A binder for the cyclin-dependent kinases regulatory subunit of Leishmania mexicana has to cover a surface of mixed chemistry. The site's β-strands display aromatic and aliphatic side chains, while the surrounding loops mix greasy groups with acids and bases. Burying the nonpolar parts releases ordered water, but burying a charge without a partner costs energy.

The target sequence: MPAKPAQDFFSLDANGQREALIIIKKLQCKILYSDKYYDDMFEYRHVILPKDLARLVPTSRLMSEMEWRQLGVQQSQGWVHYMIHKPEPHVLLFKRPRT

The starting design, an 81-residue minibinder: MSLIEKVFKEVKEDDEMDEDVRKRLLNLMEKILSGNGVLSFSDIEDDKSKLKYYKGLFMFLNALEKEEPELFKELEEKQSQ

Modelled complex:
Amino acid sequence: MPAKPAQDFFSLDANGQREALIIIKKLQCKILYSDKYYDDMFEYRHVILPKDLARLVPTSRLMSEMEWRQLGVQQSQGWVHYMIHKPEPHVLLFKRPRT
Amino acid sequence: MSLIEKVFKEVKEDDEMDEDVRKRLLNLMEKILSGNGVLSFSDIEDDKSKLKYYKGLFMFLNALEKEEPELFKELEEKQSQ
């Protein structure tokens, strides 16, 4: 019997989201933030969510700033979620223009 | 020097990267360039090593998308299967 796709945070009903927010706040301190790296146009960083948060991440679309902040990511403004690493969608990839 | 070559140089010369992680990453990068690479789950448990591995990988993928877009597209299509 094929399993239904896991529901990400944004497709949960209100009760599901409230329960997920409790878990997000508990695990927020375990989120890993990489140092920045650069090319000539952009600075980049990746953020690794704990595995217990992984199911909350959309696997087929990019997130807005408001959306990834709801999942507990805390970083300065202007970072764009720009690419999905499909084998491990909980590894979030960010870029923004260099100063 | 190309962006891809710069990433190879940086990975080869990173004195803080664990040698097993470096070898795994370089091998993957080489396979991708030959059309034989597949992205998969990492089994790296150490946080420092994990962060280093992904930095090198994503620098490489960003460079690949710019400089070898057809290889990048092929790599993405393998992920959909």
């Amino acid at each position: 019997m094929p399993a239904k796709p896991a529901q990400d945070f944004f497709s949960l009903d209100a009760n599901g989201q409230r329960e997920a927010l409790i878990i997000i706040k508990k695990l927020q301190c375990k989120i890993l933030y990489s140092d920045k790296y650069y090319d000539d146009m952009f600075e980049y960083r990746h953020v690794i969510l704990p595995k217990d948060l992984a199911r909350l991440v959309p696997t087929s679309r990019l997130m807005s700033e408001m959306e990834w902040r709801q999942l507990g990511v805390q970083q300065s403004q202007g970072w764009v979620h720009y690419m999905i690493h499909k084998p491990e969608p909980h590894v979030l990839l960010f870029k923004r223009p260099r100063t | 020097m190309s962006l891809i070559e710069k990433v190879f140089k940086e990975v080869k010369e990173d004195d803080e990267m664990d040698e097993d992680v470096r070898k795994r990453l370089l091998n993957l990068m080489e396979k991708i360039l030959s059309g034989n690479g597949v992205l998969s789950f990492s089994d790296i448990e150490d946080d420092k090593s994990k962060l280093k591995y992904y930095k090198g990988l994503f620098m490489f993928l960003n460079a690949l998308e710019k400089e070898e877009p057809e290889l990048f597209k092929e790599l993405e299509e393998k992920q959909s299967q």

All structures and effects described here were computed, not measured.

In the starting model, the binder's third helix lay across the target's strands, presenting L51, Y54 and F58. The preceding binder loop ran alongside target H85, P87 and E88, and the fourth helix reached target M83 and K86. Each step changed the best design so far, called the parent.

The first step, S42R in the binder loop, was predicted to leave binding about the same. Serine had hydrogen-bonded to target E88 through the backbone, and arginine did likewise. Despite its positive charge, it formed no salt bridge with that glutamate. The starting design remained the parent.

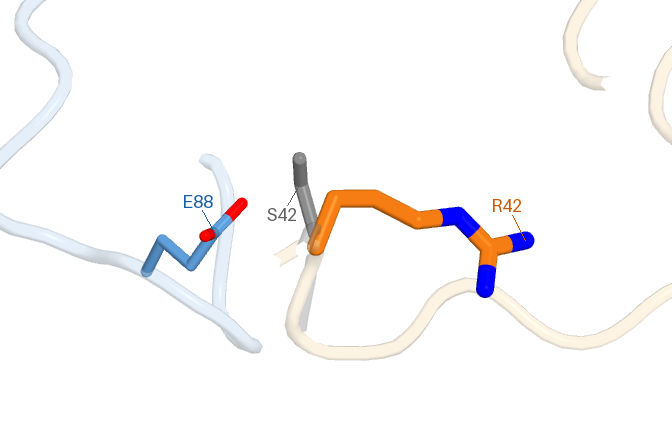
Binder change S42R beside target E88, with the old side chain in gray, the new one in orange and the target in blue. In every panel, a dashed line is a polar contact in that particular model; the text follows the consensus of the predictions, so the two can differ.

Q79L, in the fourth helix, was predicted to weaken binding slightly and was not kept. Glutamine had rested against target K86, and leucine reached both K86 and P87. Meanwhile, binder L39 lost its contact with P87, so the extra nonpolar surface may only have traded one contact for another.

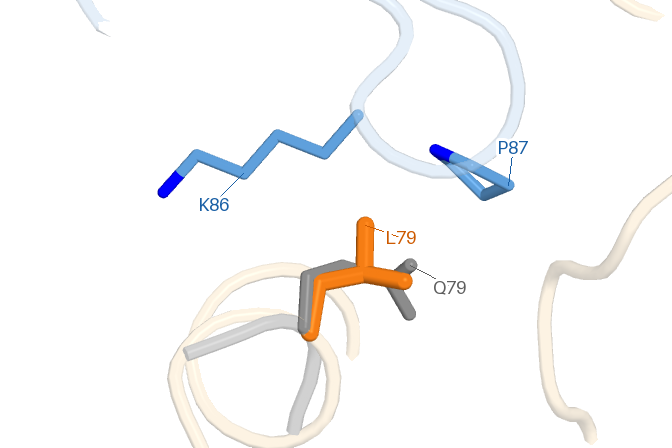
Q79L on the binder, with target K86 and P87.

Back in the loop, F41E was predicted to strengthen binding. Phenylalanine had lain against target P87 and E88, whereas glutamate touched only E88. Losing a contact and placing one acid near another does not explain a gain, though a polar residue may suit this loop better than a greasy ring. This variant became the parent.

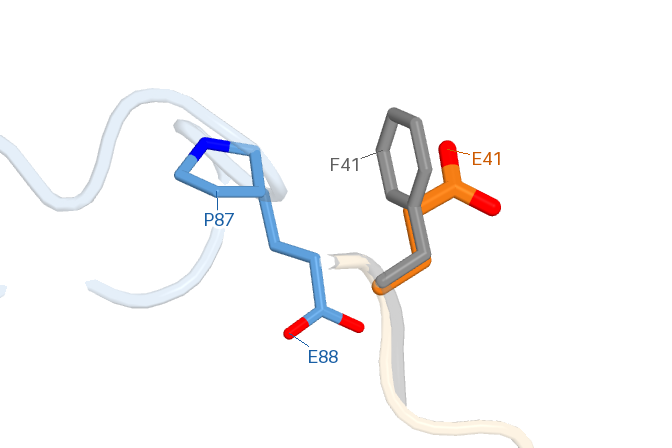
F41E in the binder loop, next to target P87 and E88.

S42H was predicted to destabilize the complex, so serine stayed. Histidine only grazed target E88, and the backbone hydrogen bond disappeared, as did the contact between binder K50 and target I48. Binder E41 gained a salt bridge to target K51 and binder F58 reached target Y37, but these apparently did not compensate.

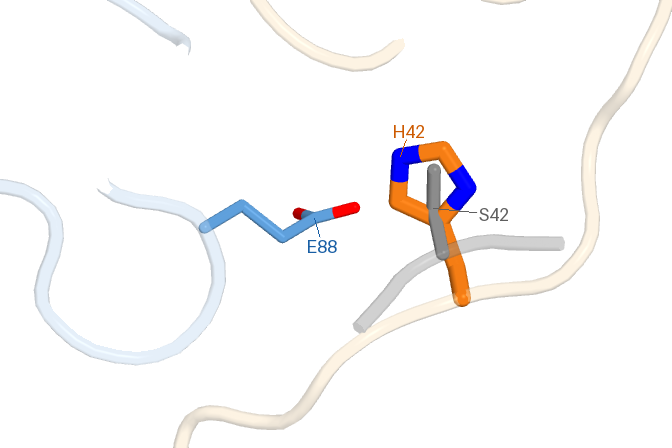
Binder change S42H and target E88.

The next step combined L39I in the loop with F58L and K66H in the third helix, and was predicted to diminish binding greatly. Isoleucine preserved the contacts with target H85 and P87. At position 58, however, phenylalanine had spanned target H46, H85, V91 and L93, and the smaller leucine reached only H46 and L93. Histidine at 66 gave up a salt bridge to target D39, while binder N62 lost its contact with target Y44 and its hydrogen bond to Y82. This stretch of helix seemed to loosen, although no single change could be blamed. All three were discarded.

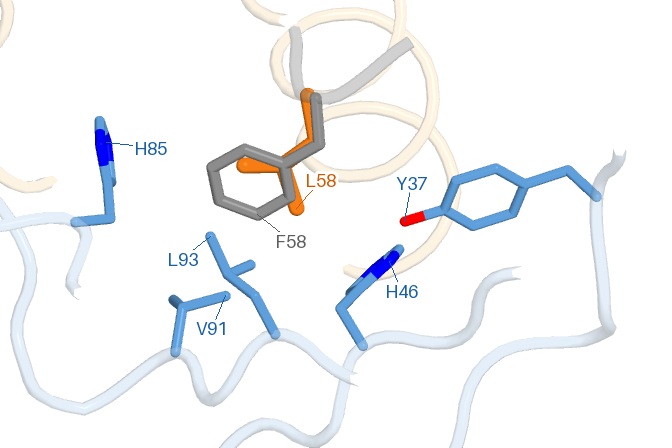
Binder change F58L among target Y37, H46, H85, V91 and L93.

A slight boost in binding was predicted for K50R, in the third helix. Both lysine and arginine leaned on target I48, so the contacts offered no clear reason. Arginine keeps the charge and ends in a broad, flat group, which may have fitted a little better. R50 joined E41 in the parent.

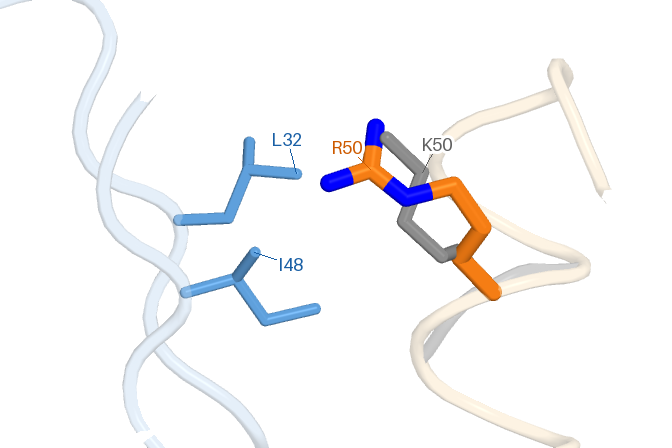
K50R on the binder, near target L32 and I48.

Reversing that change with R50K, together with Q79D and S80D in the fourth helix, was predicted to weaken binding. Lysine still met target I48, D79 touched target P87 as well as K86, and D80 turned a glancing contact with K86 into a salt bridge. Those contacts do not account for the decline. Losing arginine may have contributed, as may the cost of putting adjacent acids at a helix's C-terminal end, where negative charge is generally unfavorable. The parent was retained.

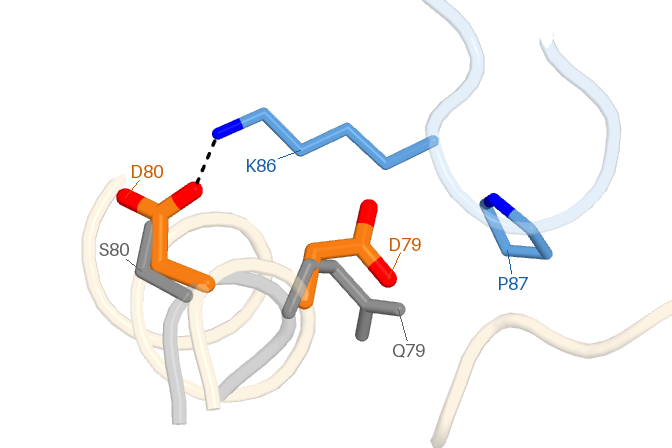
Binder changes Q79D and S80D, with target K86 and P87.

S40P in the loop, made with R50Y and Y54L in the third helix, had little net effect on predicted binding. Proline, like serine, only brushed the target. Leucine at 54 kept the contacts with target H46, I48 and V91 but lost tyrosine's contact and hydrogen bond with E88. The new tyrosine at 50 stayed against I48 and hydrogen-bonded to target E88 and H90. One tyrosine may thus have taken over the polar role of the other. None of these changes was carried forward.

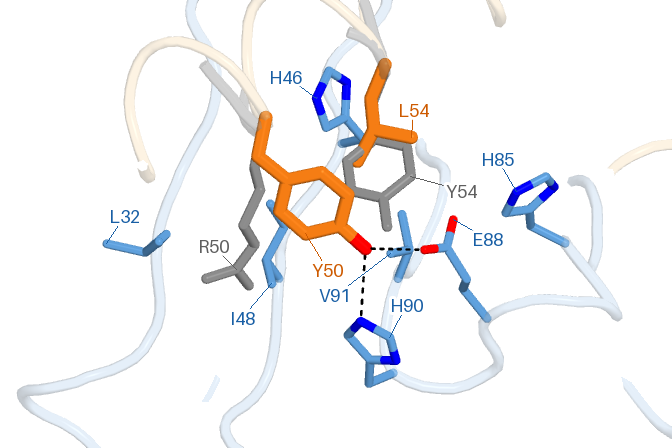
Y54L and R50Y on the binder, with target residues including H46, I48, E88, H90 and V91.

D47Q, early in the third helix, was predicted neither to strengthen nor to weaken binding appreciably. Glutamine sat against target L32 just as aspartate had. Elsewhere, binder E41 paired with target K51 but also approached the like charge of target E88, and binder R50 slipped off target I48. The parent stayed as it was.

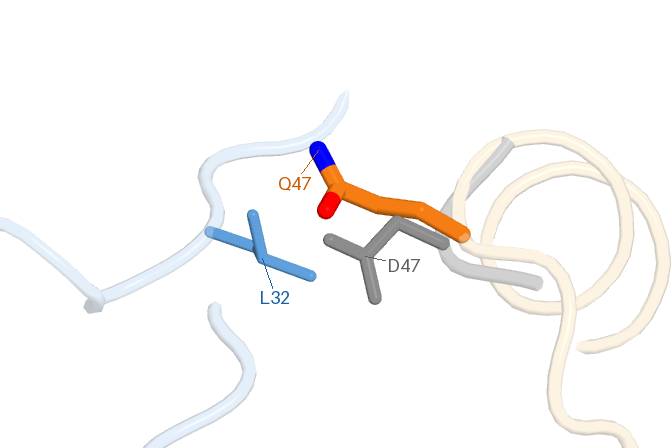
Binder change D47Q beside target L32.

When D47Q was combined with D43G in the loop and L51M in the third helix, the set was predicted to stabilize the complex. Position 43 made no lasting target contact before or after, and position 47 still touched target L32. Leucine at 51 had contacted target S34 and I48, with a backbone hydrogen bond to H46. Methionine lacked that bond but nestled against L32, S34, H46 and I48, while binder R50 again lost its hold on I48.

Methionine's long, flexible chain plausibly followed this surface more closely. Still, although D47Q alone had done little, an effect of glycine on the loop could not be separated from that of methionine. All three changes entered the parent.

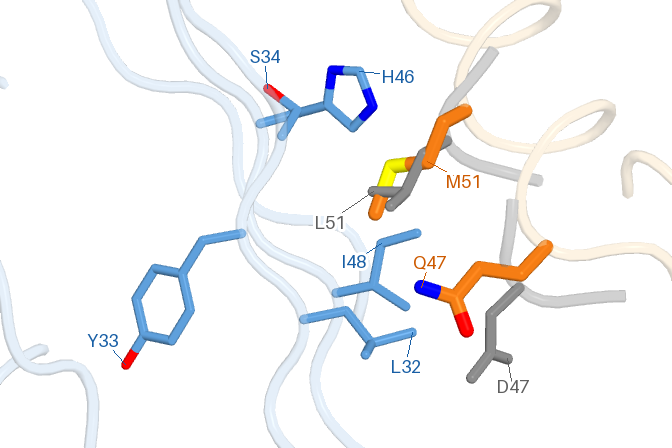
Binder changes L51M and D47Q, with target L32, Y33, S34, H46 and I48.

Predicted binding hardly moved with L25V, in the second helix. Neither side chain made a persistent contact with the target. Elsewhere, binder K6 gained a salt bridge to target D40, while binder M51 and Q79 lost contact with target H46 and K86, respectively. Leucine was kept.

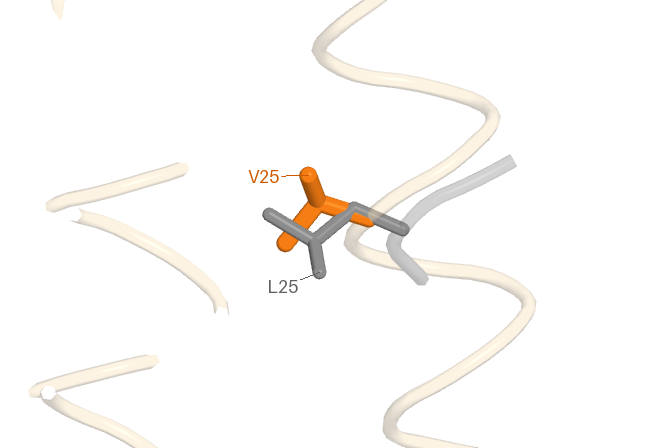
L25V on the binder, with no target residue close enough to be drawn.

M51I was predicted to diminish binding and was dropped. Isoleucine recovered the backbone hydrogen bond to target H46, but of methionine's packing partners it retained only S34. Both residues are hydrophobic, so shape was the likely difference: isoleucine is shorter and branches next to the backbone, which probably kept it from reaching target L32 and I48.

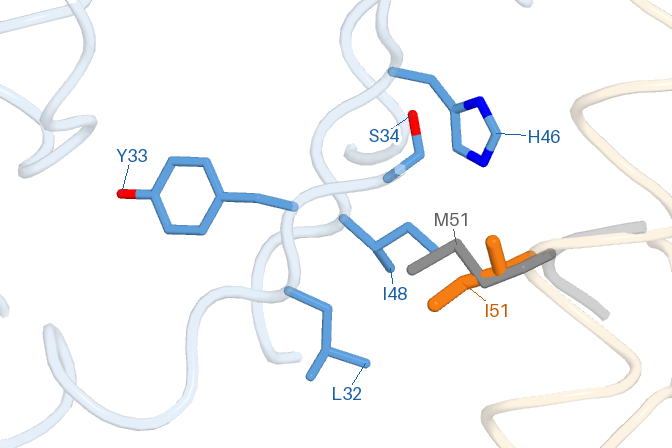
Binder change M51I, facing target L32, Y33, S34, H46 and I48.

With Q47E, the complex was predicted to be about as stable as before, and glutamine stayed. Glutamate made the same contact with target L32. Together with the earlier D47Q step, this suggested that charge mattered little at this position, which is reasonable beside an uncharged partner.

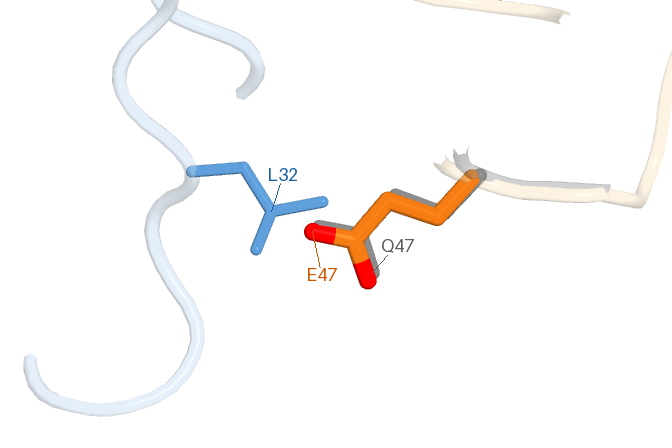
Q47E on the binder, next to target L32.

K55S and F58Q in the third helix, joined by S80W in the fourth, were predicted to destabilize the complex severely. In the parent, K55 had lain against target Y37, F58 had covered target H46, H85, V91 and L93, and S80 had hydrogen-bonded to target K86. The variant could not be placed reliably on the target, so its contacts were unknown. Putting a polar amide over valine and leucine is a plausible cause, but the other changes could also have contributed. The set was rejected.

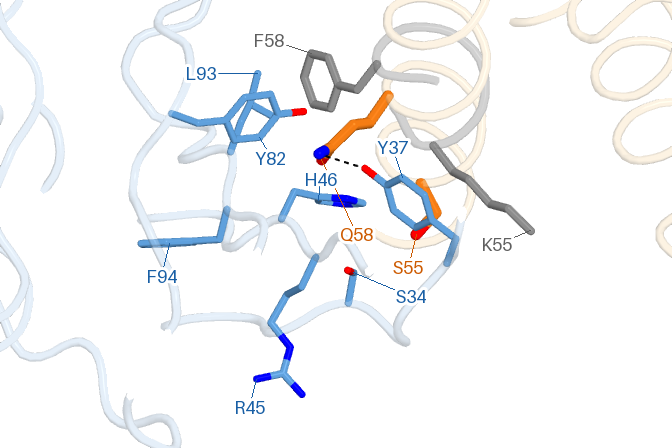
Binder changes F58Q and K55S, with target residues including Y37, H46, Y82 and L93.

Weaker binding was predicted for S42Y in the loop, leaving the parent in place. The backbone hydrogen bond to target E88 survived, and binder E41 and R50 gained contacts with target K51 and I48, respectively, so the contacts did not explain the loss. Since arginine had been tolerated and histidine had not, this position may accommodate a flexible chain more easily than a rigid ring.

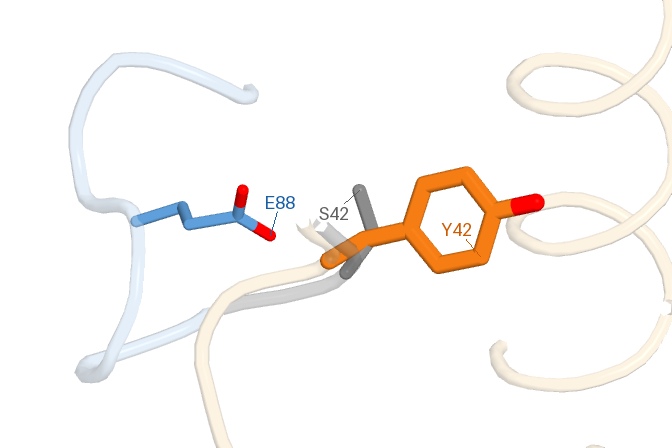
S42Y in the binder loop, beside target E88.

S49K, in the third helix, made no appreciable difference to predicted binding. Neither serine nor lysine engaged the target steadily, so the added charge had no partner there, although neighboring binder R50 regained its contact with target I48. The change was not retained.

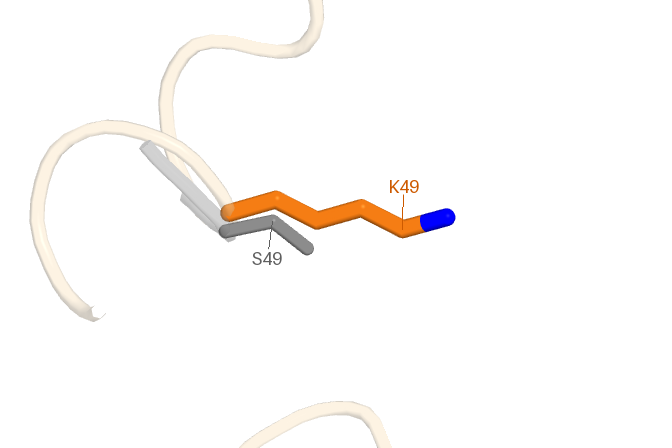
Binder change S49K, with no target residue near enough to show.

The loop change V38T also left the predicted stability of the complex about level. Threonine resembles valine in shape, with a hydroxyl replacing a methyl, and neither held a contact with the target. Binder Q79 moved off target K86 at no evident cost. Valine remained.

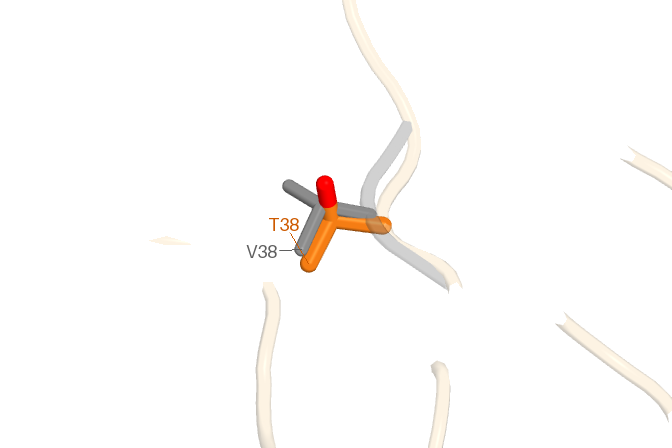
V38T on the binder, with no target residue within drawing distance.

Together, S40E, R50K and Q79A were predicted neither to boost nor to diminish binding noticeably. Positions 40 and 50 only skimmed the target before and after, and alanine still touched target K86 as glutamine had. Binder E41 gained a contact with target P87, while binder L39 lost one with target H85. Arginine's small earlier advantage may have faded now that it was scarcely engaged, though the other changes could have masked its loss. The parent was unchanged.

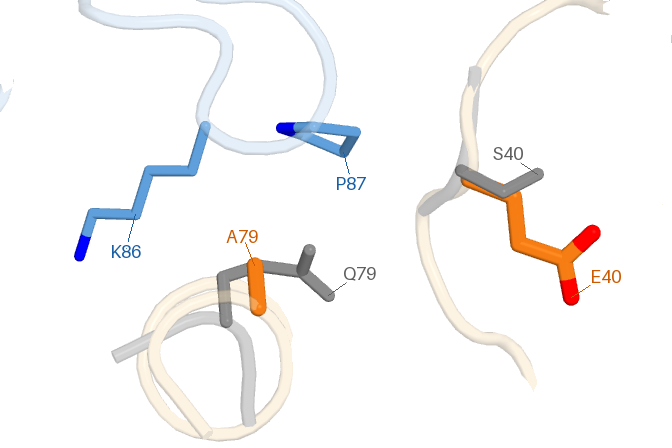
Binder changes S40E and Q79A, with target K86 and P87.

The best design overall carried F41E, D43G, D47Q, K50R and L51M. It was predicted to bind far more strongly than the starting design, and its interface was modelled with confidence.

Its sequence: MSLIEKVFKEVKEDDEMDEDVRKRLLNLMEKILSGNGVLSESGIEDQKSRMKYYKGLFMFLNALEKEEPELFKELEEKQSQ

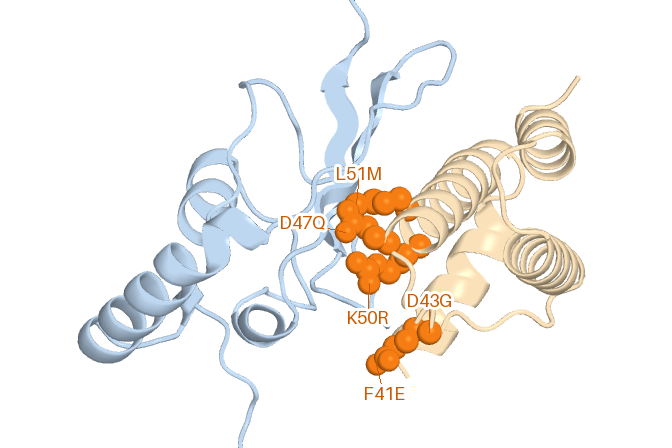
The final complex, with the target in pale blue, the binder in pale orange and the side chains that differ from the start as orange spheres.

Against this target, the predictions favor a helix that lays well-fitted nonpolar side chains across the strands. That means a long, flexible methionine at binder position 51 for target L32, S34, H46 and I48, and a phenylalanine at 58 for target H46, H85, V91 and L93. Between them, binder Y54 supplies both packing and a hydrogen bond to target E88. Leucine there was tolerated in a variant where a tyrosine at 50 supplied that bond.

Around this core, the favored model rests binder K55 and M59 on target Y37, and binder L61 and F72 on target M83. It also matches polar partners: binder N62 with target Y82, binder K66 with target D39, and binder S80 with target K86. In the binder loop, L39 covers target H85 and P87, and the predictions prefer glutamate to phenylalanine at 41, with serine or arginine at 42 preserving the backbone bond to target E88. Binder position 47 accepts either an acid or an amide.

The predictions argue against histidine or tyrosine at binder position 42 and isoleucine at 51. Less certainly, because these changes came in groups, they also disfavor a smaller or polar residue at 58, losing the lysine at 66, and paired aspartates at 79 and 80.